Designing a nanobody against a bacterial DUF2190 family protein

The starting design was a nanobody that sat against a bacterial DUF2190 family protein, using all three of its CDR loops and part of its framework. Every structure and change in binding described here was predicted by computation, and none was measured.

Target sequence: MAYEYDGDVIQYTPATGVAAGEAVVVGSIVGVASRPIAANELGNLNVEGIFSITAPAGVIAQGSKVYLYQGQAVTGSTGTAMGFAAKAKASGDATVSVLLVPGA

Starting nanobody: QVQLVESGGGLVRTGGSLRLSCAASGSTSGIVITKWYRQAPGLQREWIATIYISGYTRYASSVEGRFTGSRENEETVYLYLNNLEPEDTAVYYCEVFDVLQDTNYWGQGTQVTVSS

Predicted structure:
Amino acid sequence: MAYEYDGDVIQYTPATGVAAGEAVVVGSIVGVASRPIAANELGNLNVEGIFSITAPAGVIAQGSKVYLYQGQAVTGSTGTAMGFAAKAKASGDATVSVLLVPGA
Amino acid sequence: QVQLVESGGGLVRTGGSLRLSCAASGSTSGIVITKWYRQAPGLQREWIATIYISGYTRYASSVEGRFTGSRENEETVYLYLNNLEPEDTAVYYCEVFDVLQDTNYWGQGTQVTVSS
């Protein structure tokens, strides 16, 4: 069997459609869809890797722990822990690069 | 810089157990992901387990239920190998990803040999 995955994805069947790049809470972890997933169809979520996630205004230092709350990567402990800022985010940046770390 | 040293490999009979250790030293505060791989002679390196800084773990289907990863602290993780079979014979490597250095590091490997 050829190598297809290294354990960095999970399968997911959403009740409503999931956009490409959208972060989704599954139990206690956060996954990111690389491609759109139609409602009620089986798709894949990445649970590892670096993804650009919408974030509110404000600075986030590299290595800061981030949580997914209402579709945005935020600091503080509200929401579901999703990982760490892979780069510093400037106050005016609309997104932050997030290294996904399940259960972070 | 991070240096990784795997240890705990050796010769064991079928059905036996080993505990592998991956010890990091140097500037280790950014290590957030540790992975275990193995490579048997003539085969491609195979991912077998991931241990996150959170303690969350994932396993390849070939080892799930038999191998258990755990984090001792920020610098050291273990991989418990149980119910070993001859097919588990390989060099076992650990790899870490450091989010502050934006890079990964590899150890040199530890040999596991499972005899009939």
């Amino acid at each position: 069997m050829a190598y297809e995955y290294d354990g960095d994805v999970i399968q997911y069947t959403p009740a409503t459609g999931v956009a490409a790049g959208e972060a989704v809470v599954v139990g206690s972890i956060v996954g990111v869809a690389s491609r759109p997933i139609a409602a009620n169809e089986l798709g894949n979520l990445n649970v590892e890797g670096i993804f650009s996630i919408t974030a509110p205004a404000g600075v986030i230092a590299q290595g800061s722990k981030v949580y997914l709350y209402q579709g945005q990567a935020v600091t503080g402990s509200t929401g579901t822990a999703m990982g760490f800022a892979a780069k510093a985010k400037a106050s005016g940046d609309a997104t932050v690069s997030v290294l996904l770390v399940p259960g972070a | 810089q991070v240096q990784l040293v795997e240890s705990g490999g050796g010769l064991v009979r079928t059905g036996g157990s080993l505990r592998l250790s991956c010890a990091a030293s140097g500037s280790t505060s950014g290590i957030v992901i540790t992975k275990w791989y193995r490579q048997a002679p003539g085969l491609q390196r195979e991912w077998i387990a991931t241990i996150y800084i959170s303690g969350y773990t994932r396993y390849a289907s070939s080892v799930e239920g038999r191998f258990t990863g755990s984090r001792e602290n920020e610098e050291t993780v273990y991989l418990y190998l149980n119910n070993l079979e001859p097919e588990d014979t390989a060099v076992y490597y650990c790899e870490v990803f450091d989010v502050l250095q934006d890079t990964n590091y590899w150890g040199q490997g530890t040999q596991v040999t499972v005899s009939s």

Numbering runs sequentially along each chain, without an antibody scheme. The nanobody's K35 and Y52 met target E48 through a salt bridge and a hydrogen bond, while its W47 and R58 held the target's D6, G7 and V9. Nonpolar side chains from the CDRs covered target F84, L99, V101 and P102. Each variant was built on the best design so far, called the parent sequence, and compared with it.

Changing Y to M at position 52, in CDR2, was predicted to weaken binding. The tyrosine had hydrogen-bonded to target E48 and rested against V101 and P102. Methionine has neither ring nor hydroxyl, a plausible cause, though the variant could not be placed reliably.

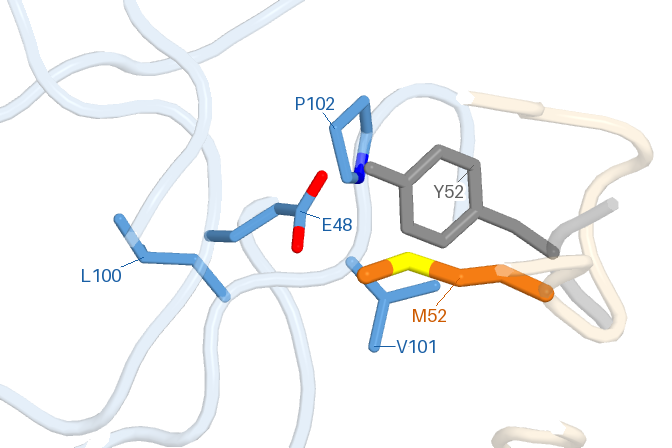
Y to M at position 52, with the old side chain gray, the new one orange, and target residues including E48, V101 and P102 blue. Here and below, any dashes link polar atoms that lie close in one sampled model; the discussion ignores those that don't recur across predictions.

Substituting V to F at position 99, in CDR3, was expected to enhance affinity greatly. Valine had touched target L99 and made a backbone hydrogen bond to Q62. Phenylalanine gave up that bond but spread across target G63, F84, A86 and L99, probably burying more of this nonpolar patch. The variant became the parent sequence.

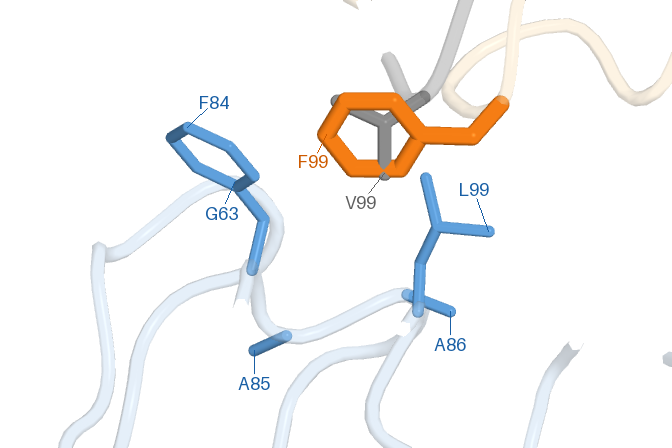
V to F at position 99, beside target G63, F84, A86 and L99.

With S to A at position 29, in CDR1, predicted affinity was essentially unchanged. Neither residue made lasting contact with the target, and serine stayed.

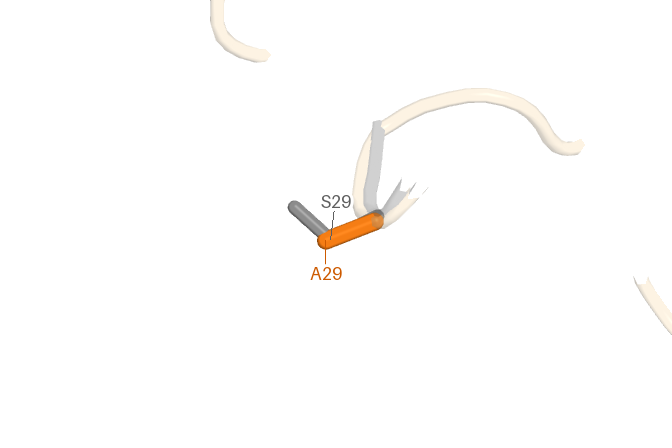
S to A at position 29, with no target residue near enough to draw.

A variant pairing Y to H at position 56 with R to K at position 58 scored far below the parent sequence. In CDR2, the tyrosine had leaned on target P102, and the arginine had hydrogen-bonded to the backbone of target G7 and V9. Lysine may bridge such sites less well, but no dependable arrangement emerged, and either substitution could be responsible.

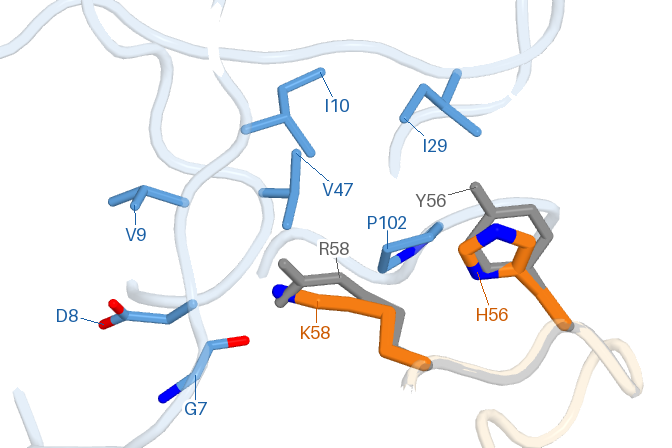
Y to H at position 56 and R to K at position 58, overlaid on the parent's pose near target G7, V9 and P102.

Combining S to H at position 54 with L to Y at position 100 sharply decreased predicted affinity. The serine had bonded to the backbone of target P102, and the leucine had touched target Q62. Both replacements are bulkier, but where they would sit was uncertain.

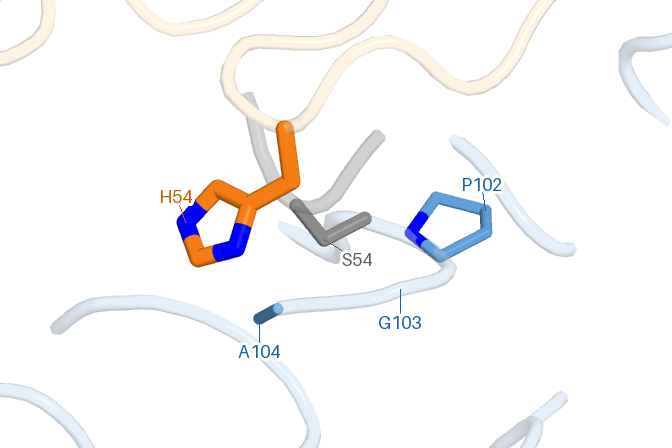
S to H at position 54, near target P102, G103 and A104.

Together, Y to H at position 52 and D to E at position 102 were predicted to weaken binding greatly. Histidine still touched target V101 and P102 but lost the hydrogen bond to E48, and the nanobody's I33 and W47 lost contacts too. New salt bridges, from the glutamate to target K87 and from nanobody R58 to target D8, apparently did not compensate.

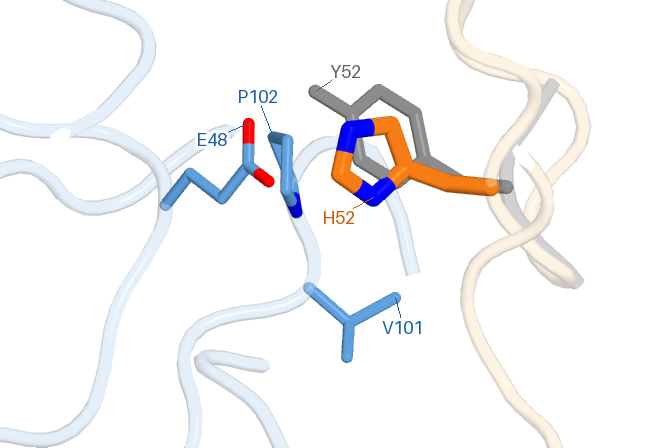
Y to H at position 52, beside target E48, V101 and P102.

The substitution F to L at position 99 was expected to reduce affinity. Leucine reached target A86 and L99 but no longer G63 or F84, suggesting that the patch rewards a broad ring as well as nonpolar character.

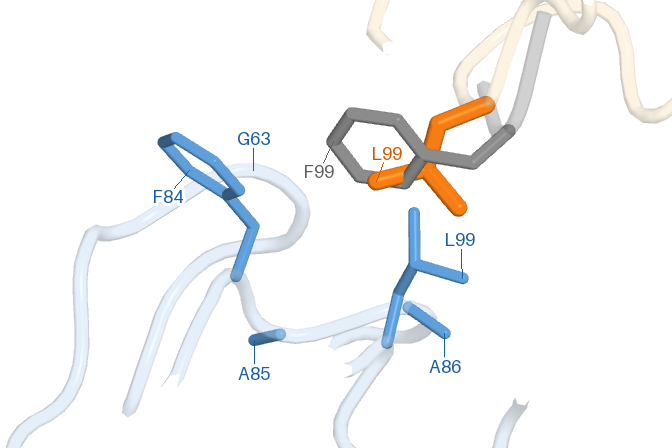
F to L at position 99, with target G63, F84, A86 and L99.

Predicted affinity decreased steeply with I to L at position 33, in CDR1. Isoleucine had rested on target V101, whereas leucine only grazed target Y5. The nanobody's W47 also left target D6 and G7, and its R58 traded the bond to G7 for a salt bridge with D8. A change of shape alone seems to have shifted the wider interface.

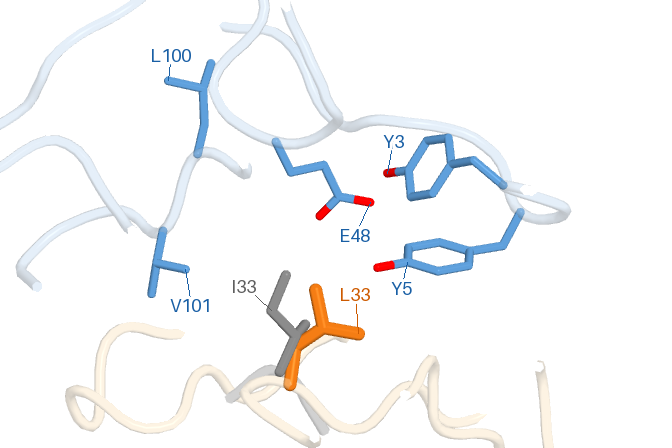
I to L at position 33, among target Y5, E48 and V101.

Making S to K at position 54 alongside R to K at position 58 was expected to reduce affinity greatly. Both original residues had hydrogen-bonded to the target's backbone, at P102 and at G7 and V9 respectively. The modelled complex was too uncertain to show what either lysine did.

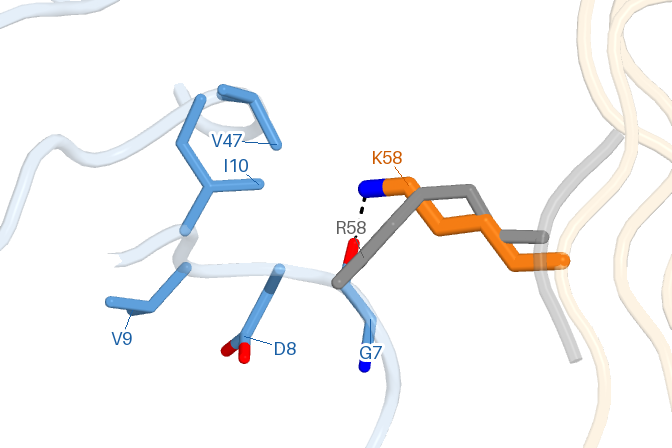
R to K at position 58, near target G7, D8 and V9.

The variant with I to V at position 33 and T to Q at position 103 scored below the parent sequence. Valine lost target V101 and just brushed Y5, with the same shifts at nanobody W47 and R58 that leucine had brought. Position 103 had no stable contact either way, making valine the likelier cause, though it was not tested alone.

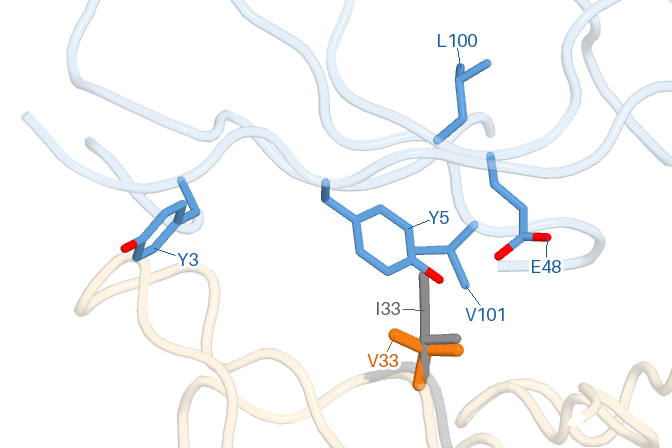
I to V at position 33, among target Y5, E48 and V101.

Changing K to L at position 35, in CDR1, was predicted to weaken binding severely. No trustworthy placement was found, but leucine cannot replace lysine's salt bridge with target E48 and would presumably leave that charge unpaired.

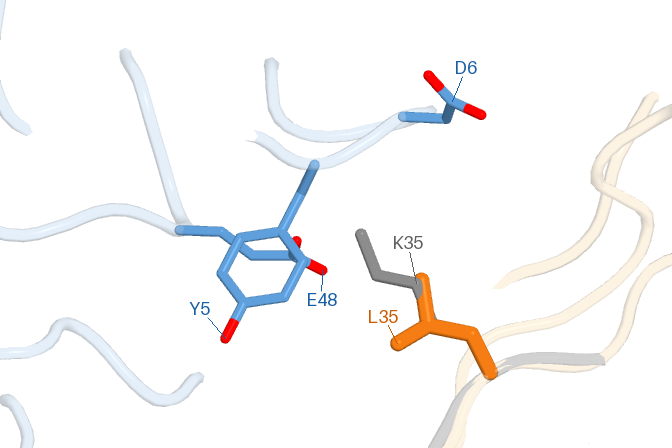
K to L at position 35, overlaid on the parent's pose near target Y5, D6 and E48.

With Y to H at position 52 and F to M at position 99, predicted affinity decreased greatly. The pair replaced the ring bonded to target E48 and the ring covering the patch around target F84. The variant's position was unresolved, as was each substitution's share of the loss.

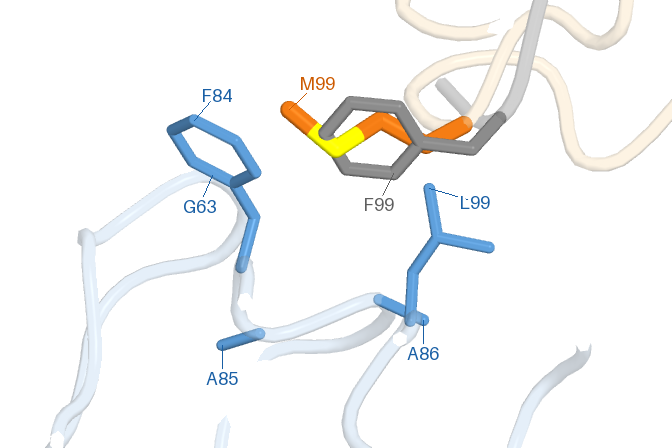
F to M at position 99, beside target G63, F84, A86 and L99.

Substituting I to M at position 53, in CDR2, was expected to reduce affinity. Both side chains lay against target F84, so the contacts do not explain the difference.

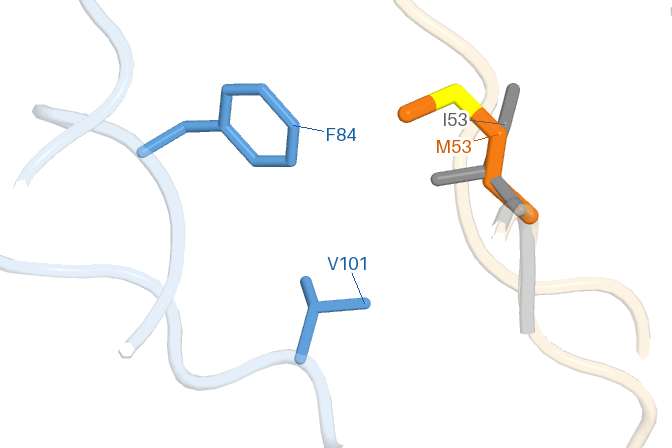
I to M at position 53, near target F84 and V101.

On its own, S to H at position 54 scored below the parent sequence. Histidine exchanged serine's hydrogen bond to the backbone of target P102 for bonds to G103 and A104, which offers no obvious reason for a loss. The larger drop when it was paired with tyrosine at position 100 suggests that the tyrosine added its own cost.

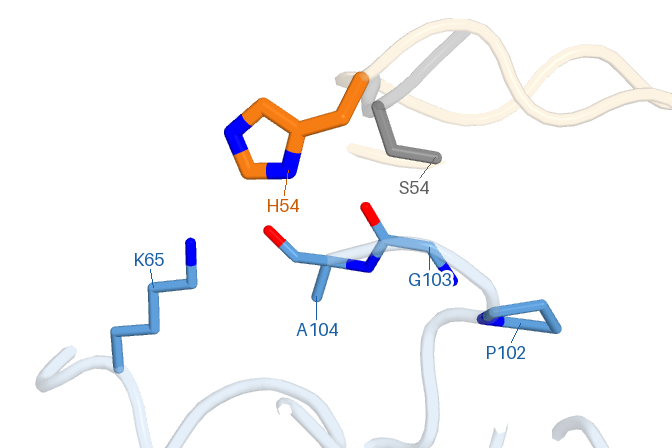
S to H at position 54, with target K65, P102, G103 and A104.

Pairing K to S at position 35 with L to Y at position 100 was predicted to weaken binding greatly. Serine cannot form the salt bridge to target E48, and tyrosine replaced the leucine lying on target Q62. Both may have contributed, but the variant had no reliable fit to inspect.

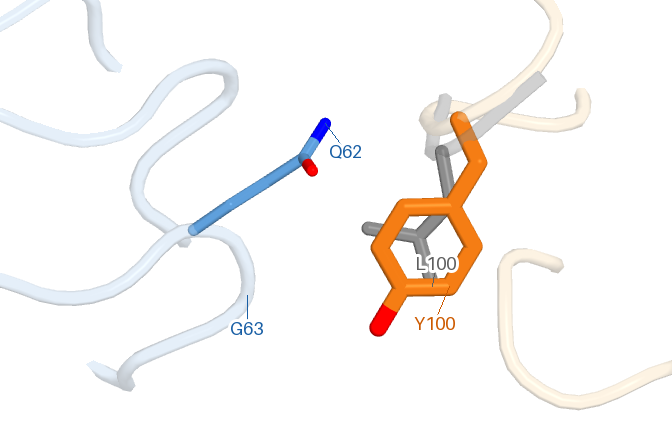
L to Y at position 100, overlaid on the parent's pose near target Q62 and G63.

Predicted affinity increased with Y to M at position 56. Methionine kept the contact with target P102 and also reached target I29, while nanobody F97 gained a contact with target I50. A flexible nonpolar chain may follow this surface better than a rigid ring. The substitution joined F99 in the parent sequence.

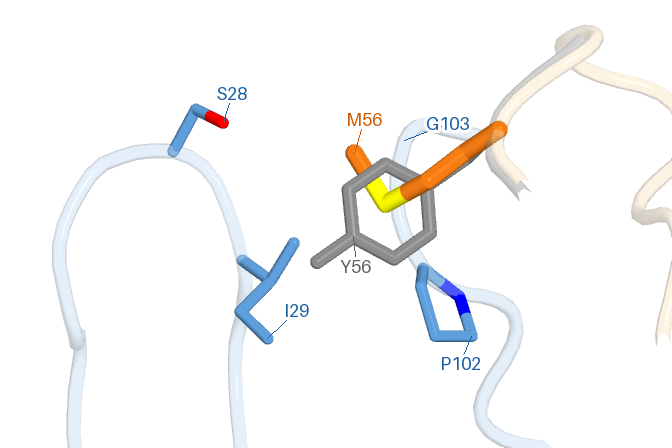
Y to M at position 56, beside target I29, P102 and G103.

The combination of S to K at position 54 and Q to R at position 101 was predicted to strengthen binding. Lysine lost serine's hydrogen bond and lay along target G103 and A104, close to the like charge of target K65. Position 101, in CDR3, had no persistent contact before or after. These contacts do not explain the gain, and neither substitution can be credited alone. Both were carried forward.

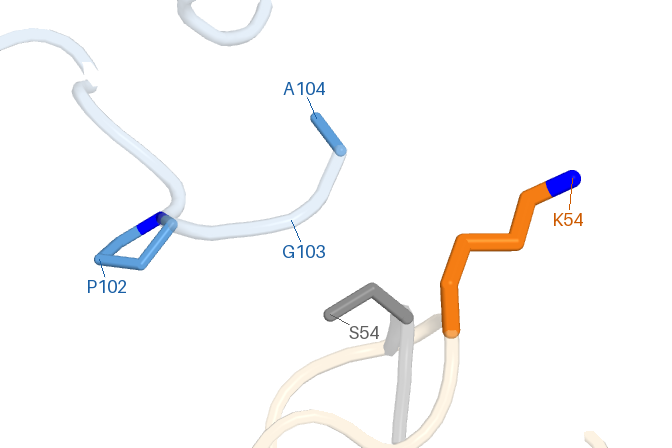
S to K at position 54, near target P102, G103 and A104.

Reverting F to V at position 99 was expected to reduce affinity. Valine recovered its backbone hydrogen bond to target Q62 and touched F84 and L99, but lost G63 and A86. Covering the patch again appeared to matter more than that bond.

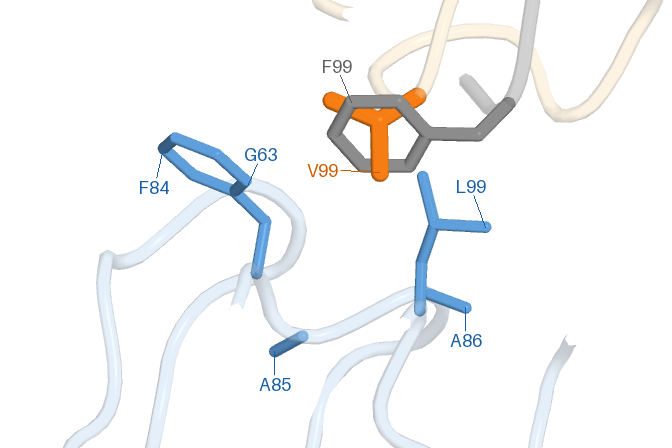
F to V at position 99, with target G63, F84, A86 and L99.

The variant carrying Y to L at position 52 scored far below the parent sequence. Its placement was doubtful, but leucine can supply neither the hydrogen bond to target E48 nor a flat ring against V101 and P102, which may account for the loss.

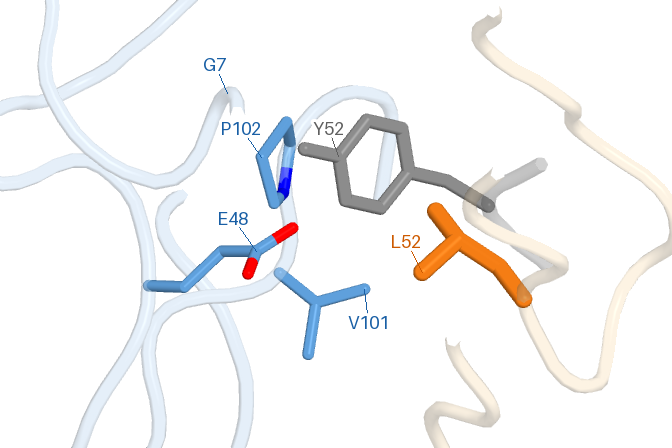
Y to L at position 52, beside target E48, V101 and P102.

The best design overall carried S to K at position 54, Y to M at position 56, V to F at position 99 and Q to R at position 101. Its predicted affinity was far above that of the start, and its interface was modelled with confidence.

Final nanobody: QVQLVESGGGLVRTGGSLRLSCAASGSTSGIVITKWYRQAPGLQREWIATIYIKGMTRYASSVEGRFTGSRENEETVYLYLNNLEPEDTAVYYCEVFDFLRDTNYWGQGTQVTVSS

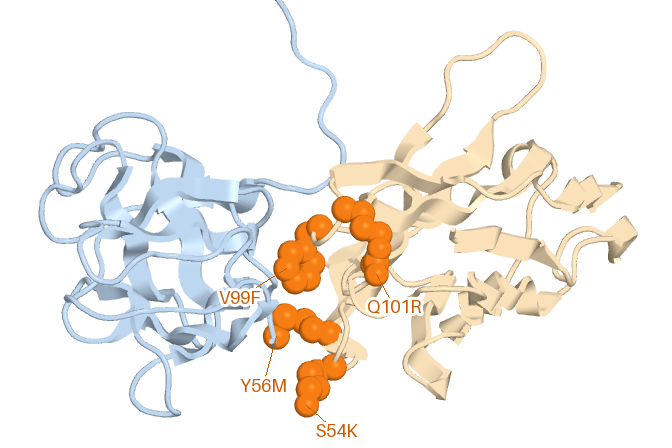
The final complex, with the target pale blue, the nanobody pale orange and the substituted side chains as orange spheres.

Against this target, the predictions favor a binder that meets E48 with a positive charge at position 35 and a tyrosine at position 52, then covers the nearby nonpolar surface. That means phenylalanine at position 99 over target G63, F84, A86 and L99, methionine at position 56 against target I29 and P102, and isoleucine at position 33 on target V101. Isoleucine was also preferred to methionine at position 53. Arginine at position 58 for the target's backbone, leucine at position 100 for target Q62, and the binder's K54 and R101 are supported only by paired substitutions.

The predictions argue against removing either partner of target E48, shrinking the side chain at position 99, reshaping the one at position 33, or placing histidine at position 54.